Q: What surface does this nanobody cover on its target, a TfoX/Sxy family protein from Pseudomonadota?

Target: MRSALASRKGIVEKKMFGGYCWMLNGNMLCGVEVGRFMFRVGPTLEPAALARPGASPMDITGRPMRGFVWVSAPNALGADLDRWIDLASEYVGALPSK

Starting nanobody: QVQLVESGGGLVQAGGSLRLSCAASGYTSYLNGMGWYRQAPGKERELVAGINEFFGRIYYADSVKGRFTISRDNAKNTVYLQMNSLKPEDTAVYYCAAQSFINGWNDYWGQGTQVTVSS

Co-folded model of the target and the binder:
């Protein structure tokens, strides 16, 4: 994740409880925990994102988190990782800066 | 804004127990996680335990697994750290921390509470 984001502008790494996330212009872009990544793709792109290999819905305590997806680590390697970051950046990059 | 107030620190003998509390007030509905850090003299602040509501996960540092338990009372916006089998190495200032990050990154910190474990 860090290497894939190193050349991108406006990225700030933050340490969460039990993982890391990356902010694009102050808005949450993506994150990592053991064995999987999270990408903020937004509600419009979420259905297409969930159709990709290794993607699954993100729930918190039985409530869906709209616009967020889990991707298993094997399905987000190399060029696949960059494609996921690009998809999330399309949504998050259009949000007002924080 | 969010204010965090810790309580429950003190002096205890090795092998003993303490329970830390952290009460959150203000705009707490936006918090995505709450937890505890500690800092011993001359050392870096380290994460001890945390509840990550966003990932739906509880995290413990390896040094405290099996001895410390974090819990949350959502009705009171309070997190607890039950510290059992305390060791002199657990001596530190313990800080409650809270995070919000979906709509911009914010860190909130308590004032700290001293925990001293005598041998």

A: It covers methionine-rich strands and nearby loops. With each chain numbered sequentially, the target's loop residue F17 meets the nanobody's framework Y37 and L47, while CDR2 and CDR3 spread over the strands. Every structure here, and every verdict on whether binding rises, falls or holds, is computed rather than measured.

Q: Suppose someone swaps Y59R+N103F into the nanobody. Is that an upgrade?

A: No, a large predicted downgrade, with no reliable bound model. In CDR2, Y59 rests on target G18; in CDR3, N103 grazes target R40 and K98. Trading a ring for a charge, or putting a ring beside charges, could each be responsible.

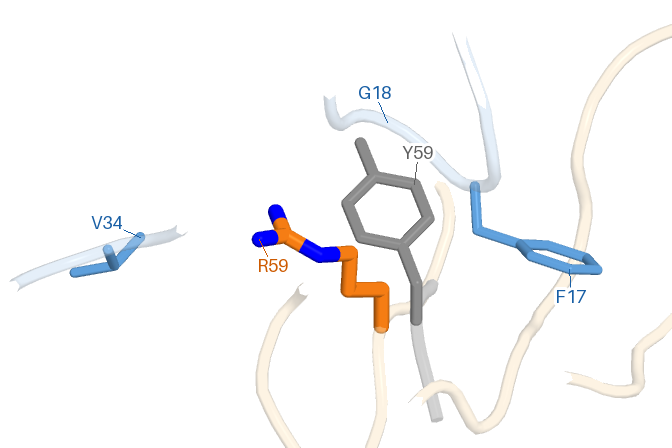
Y59R near target F17, G18 and V34, with old side chains gray, new ones orange and target residues blue. Each close-up shows one of several predicted models, with close polar atoms joined by dashes; the text counts only contacts that most of the models share.

Q: Is F55V+A97I+I102D+W105L better, worse or the same for binding?

A: Far worse in the prediction, and no convincing complex forms. CDR2's F55 covers target M16, V32, E33 and W70. In CDR3, A97 brushes target F17, I102 meets R40 and F68, and W105 covers K14, M16, C21 and M23. Shrinking both aromatics and adding a charge probably strips away hydrophobic contact.

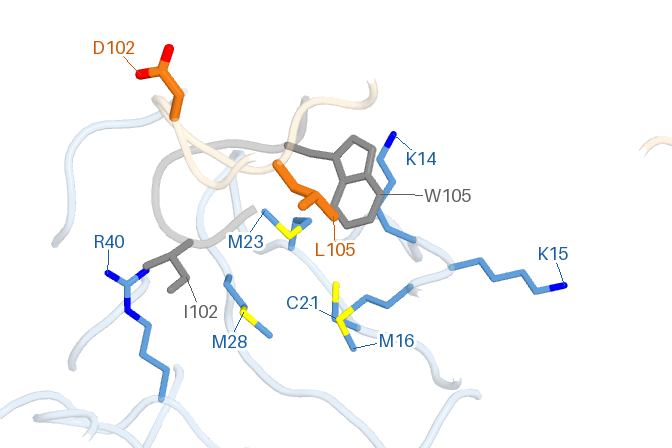
W105L and I102D laid onto the parent's pose, near target K14, M16, M23 and R40.

Q: Summarise the binding consequence of I51N+N52R+F54W+G104S.

A: Predicted binding is sharply reduced, leaving the pose uncertain. CDR2's N52 hydrogen-bonds to the target's F17 backbone, and F54 nestles among target M28, M38, M58, I60, M65 and F68. Larger residues may crowd both sites, though the replacements at I51 and G104, which hardly reach the target, could contribute.

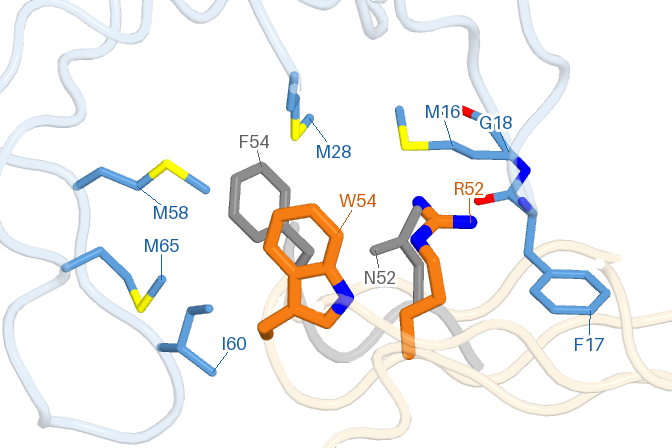
F54W and N52R laid onto the parent's pose, near target F17, M28, M58 and M65.

Q: Does A97L+W105Y hold the target more firmly?

A: Yes, more firmly in the model. L97 packs against target F17, which alanine only brushes. Y105 gives up tryptophan's contact with target M16 and C21, keeps K14 and M23, and hydrogen-bonds to the K15 backbone. Either gain may outweigh CDR2's lost contacts with target I60 and V32. This mutant becomes the parent sequence.

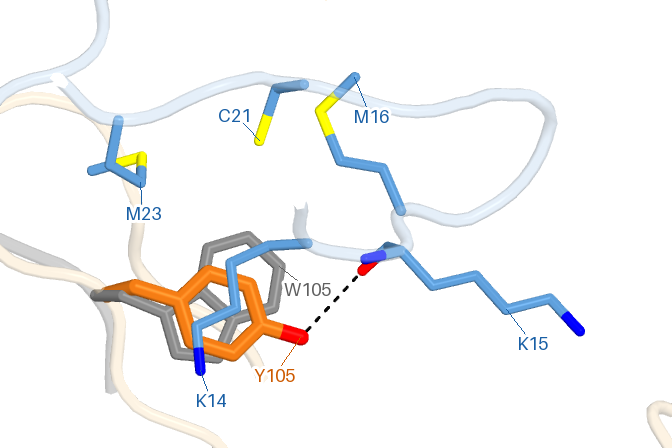
W105Y beside target K14, K15, M16, C21 and M23.

Q: Would G35S+F55N+L97I+I102L be an upgrade on that?

A: No, a steep computed downgrade, without a dependable pose. Nanobody G35 and L97 border target F17, F55 lies against M16, E33, M58 and W70, and I102's backbone bonds to M28 and R40. Small, polar asparagine seems a poor substitute for F55's ring, but it is not tested alone.

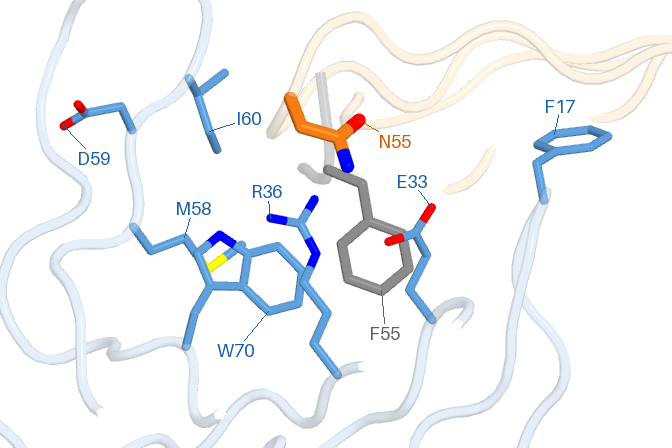
F55N laid onto the parent's pose, near target E33, M58 and W70.

Q: Is N52Y+F54G better, worse or the same?

A: Much worse, by prediction, and the mutant has no trustworthy placement. Glycine presumably leaves the target's methionine cluster unfilled, while tyrosine may be too large to reproduce N52's bond to the target's F17 backbone.

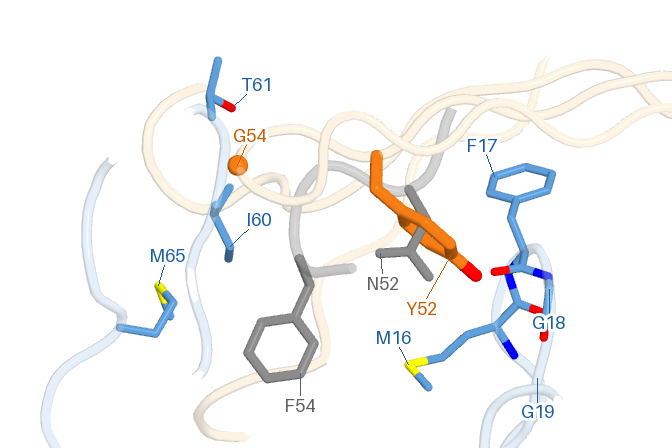
F54G and N52Y laid onto the parent's pose, near target F17, I60 and M65.

Q: What does I51M do to binding?

A: Predicted binding is essentially unaltered. Both side chains at this CDR2 position scarcely reach target F17, which may explain the tolerance. Nanobody Y59 picks up packing on target E33, but the parent sequence stays.

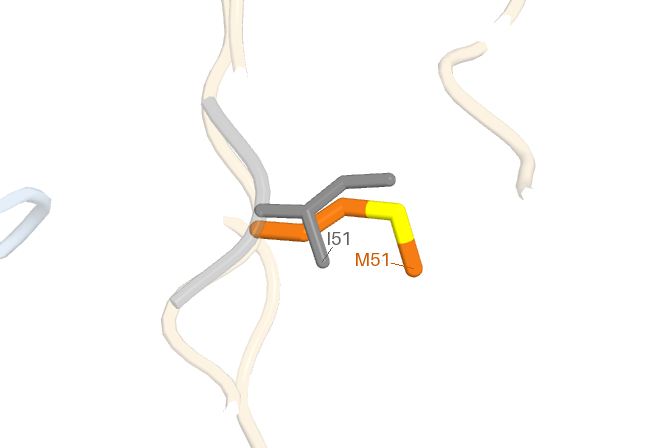
I51M, with no target residue close enough to draw.

Q: Does E53M leave the target bound more firmly?

A: Yes, the prediction is for firmer binding. Glutamate and methionine alike only skim target I60 from CDR2, so the contacts do not explain it. Removing a charge beside a hydrophobic patch may help. M53 joins the parent sequence.

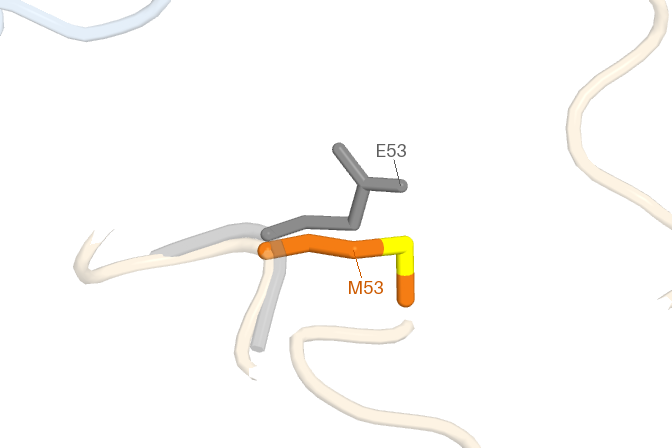
E53M, with no target residue near enough to show.

Q: Suppose G33S+G50A+Y59D+Q99H goes in. An upgrade?

A: No, a major predicted downgrade, with no credible docking. Nanobody Y59 now packs on target F17 and G18 and hydrogen-bonds to E33, which aspartate would likely repel. Enlarging the glycines may crowd target F17, and histidine may lose Q99's bond to the target's K15 backbone.

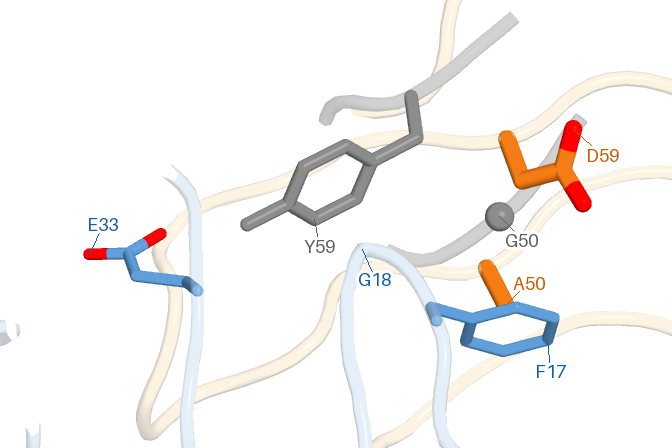
Y59D and G50A near target F17, G18 and E33.

Q: Is R57K+Q99R+G104F+Y105M better, worse or the same?

A: Far worse as modelled, with no settled pose. CDR2's R57 forms a salt bridge with target E33. In CDR3, Q99 and Y105 bond to the target's K15 backbone, and G104 pairs with the G26 backbone. Methionine cannot supply tyrosine's hydroxyl and phenylalanine may disturb the pairing, but the effects cannot be separated.

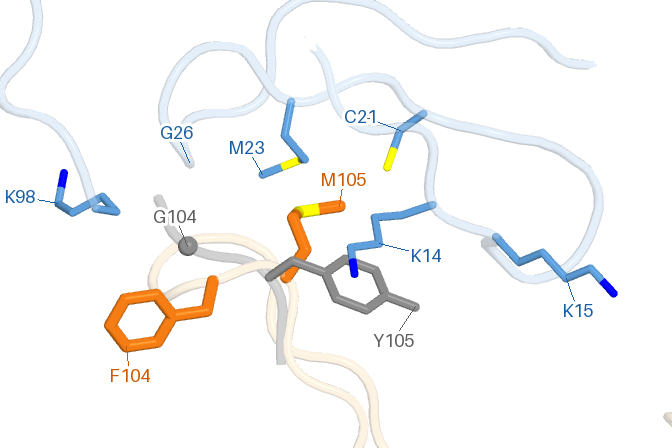
Y105M and G104F laid onto the parent's pose, near target K15, M23 and G26.

Q: Summarise the consequence of F54I+Y105W.

A: Computed binding is greatly reduced. I54 keeps target M38 and M58 but loses M28, M65 and F68. W105 regains target M16 and C21 but drops the K15 bond, and nanobody I102 loses its backbone bond to target M28, despite some new packing elsewhere. Short, branched isoleucine probably underfills the cluster, though the return of tryptophan may also cost something.

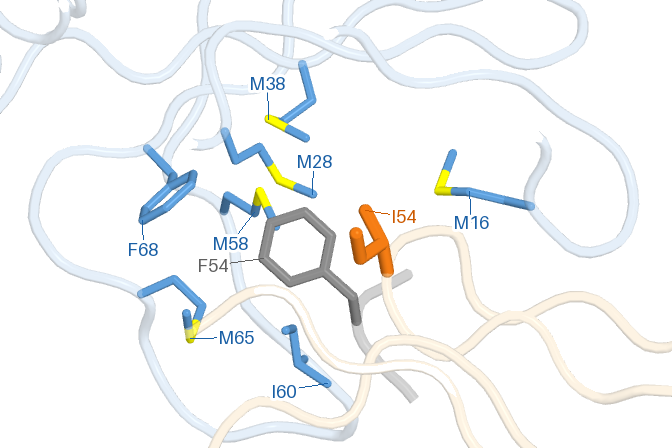
F54I among target M28, M38, M58, M65 and F68.

Q: Is the target held more firmly with R57G+G104Y?

A: No, less firmly, the model suggests. G57 loses the salt bridge to target E33, along with the unfavorable closeness to R36. Y104 only grazes target G26, without the backbone bond, and nanobody F54 slips off target M28 and M38. New contacts between nanobody Q99 and target F17 apparently do not compensate.

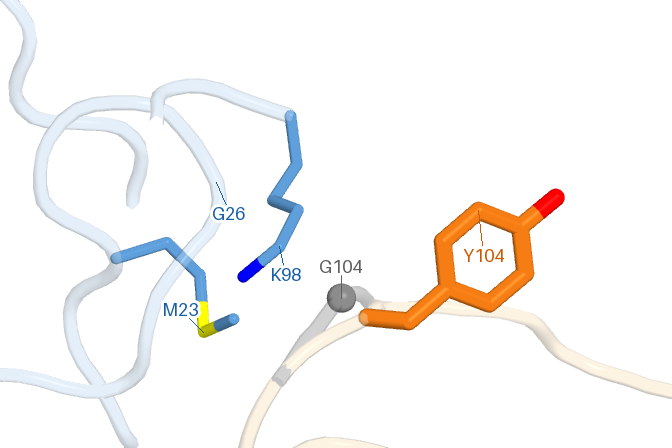
G104Y near target M23, G26 and K98.

Q: Would F101Y be an upgrade?

A: No, a predicted downgrade. CDR3's F101 packs on target M16 and M28, whereas tyrosine shifts to K14 and M23. Nanobody F54 and F55 also lose target F68 and M58, respectively, while gaining other neighbors. In this sequence, the added hydroxyl seems to move the ring off its hydrophobic seat.

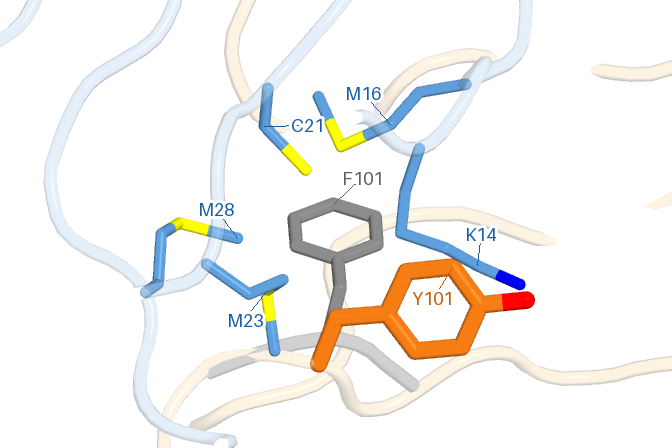
F101Y near target K14, M16, M23 and M28.

Q: Is R57N+N103E better, worse or the same?

A: Much worse in the computation, which yields no reliable complex. Asparagine cannot make R57's salt bridge to target E33. Nanobody N103 hydrogen-bonds to target R40, and glutamate looks like a good partner for arginine, yet any such attraction fails to rescue this mutant.

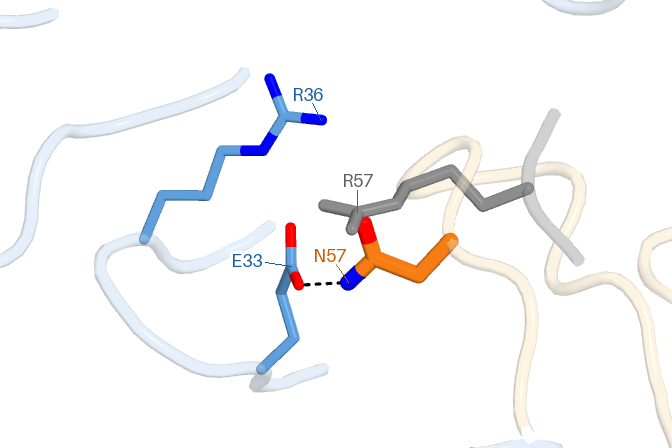
R57N beside target E33 and R36.

Q: What is the binding consequence of G50L+R57N+L97M+F101I?

A: Heavily reduced predicted binding, with the pose unresolved. Nanobody G50 and L97 flank target F17, where new bulk or shape may fit badly. R57's charge is again removed, and isoleucine may not span target M16 and M28 as F101 does.

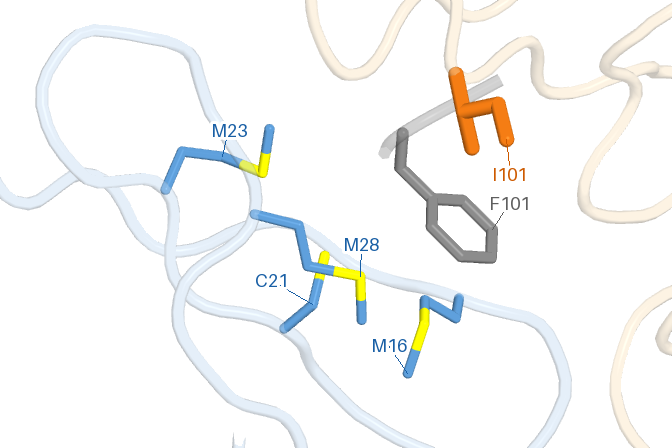
F101I laid onto the parent's pose, near target M16, M23 and M28.

Q: Does N32E+F54M+S100N+F101Y bind the target more firmly?

A: Yes, more firmly by prediction, and it becomes the parent sequence. Flexible M54 keeps phenylalanine's contacts with target M28, M38, M58, M65 and F68. Y101 now stays on target M16 and M28 and hydrogen-bonds to the F17 backbone. Nanobody Y105 adds packing on target K15 and C21, while Q99 loses its K15 bond and R57 its packing on E33. Positions 32 in CDR1 and 100 in CDR3 make no lasting contact before or after. Since F101Y alone does worse, its effect seems to depend on its companions, and no single replacement earns the credit.

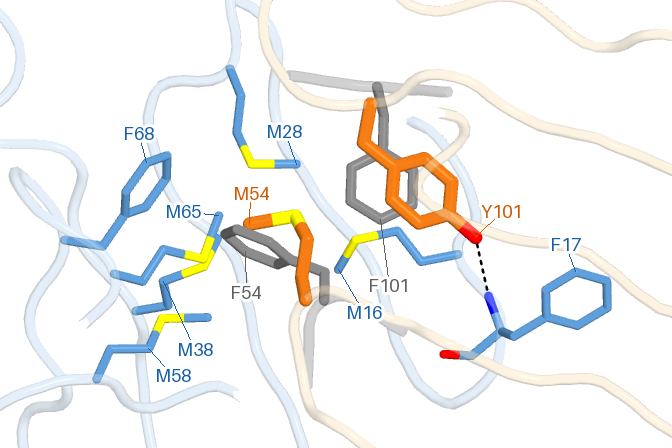
F54M and F101Y against target M16, F17, M28, M38, M58, M65 and F68.

Q: Which design is best overall?

A: That last mutant, carrying N32E+E53M+F54M+A97L+S100N+F101Y+W105Y. It has a confidently modelled interface and is predicted to bind far better than the starting nanobody.

Final nanobody: QVQLVESGGGLVQAGGSLRLSCAASGYTSYLEGMGWYRQAPGKERELVAGINMMFGRIYYADSVKGRFTISRDNAKNTVYLQMNSLKPEDTAVYYCLAQNYINGYNDYWGQGTQVTVSS

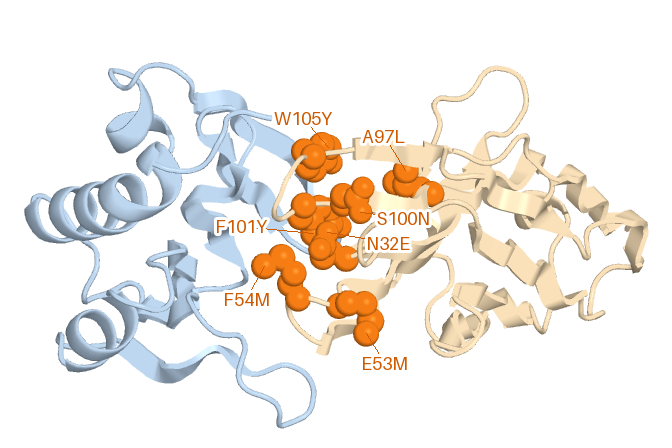
The whole final complex, with the target pale blue, the nanobody pale orange and side chains that differ from the start as orange spheres.

Q: What does this target want from a binder?

A: The predictions favor enclosing target F17 with nanobody Y37, L47, Y59 and L97, with N52 bonding to its backbone. The target's methionine cluster suits a far-reaching hydrophobe at nanobody 54, methionine or phenylalanine, and an uncharged methionine is preferred to glutamate next door at 53. Aromatics at nanobody 55 and 101 cover target M16 and its neighbors, with tyrosine at 101 favored only alongside other replacements. Along CDR3, the favored design has I102, N103 and G104 bonding to target M28, R40 and G26, and Y105 bonding to the K15 backbone.

The predictions discourage shortening the side chains at nanobody 54 and 55, enlarging N52 or the glycines at 33, 35, 50 and 104, and putting a charge at 59, 102 or 103. Every mutant replacing R57 also fares worse, although its salt bridge is absent from the final model. These cautions all come from combined replacements, so each is an inference about its position.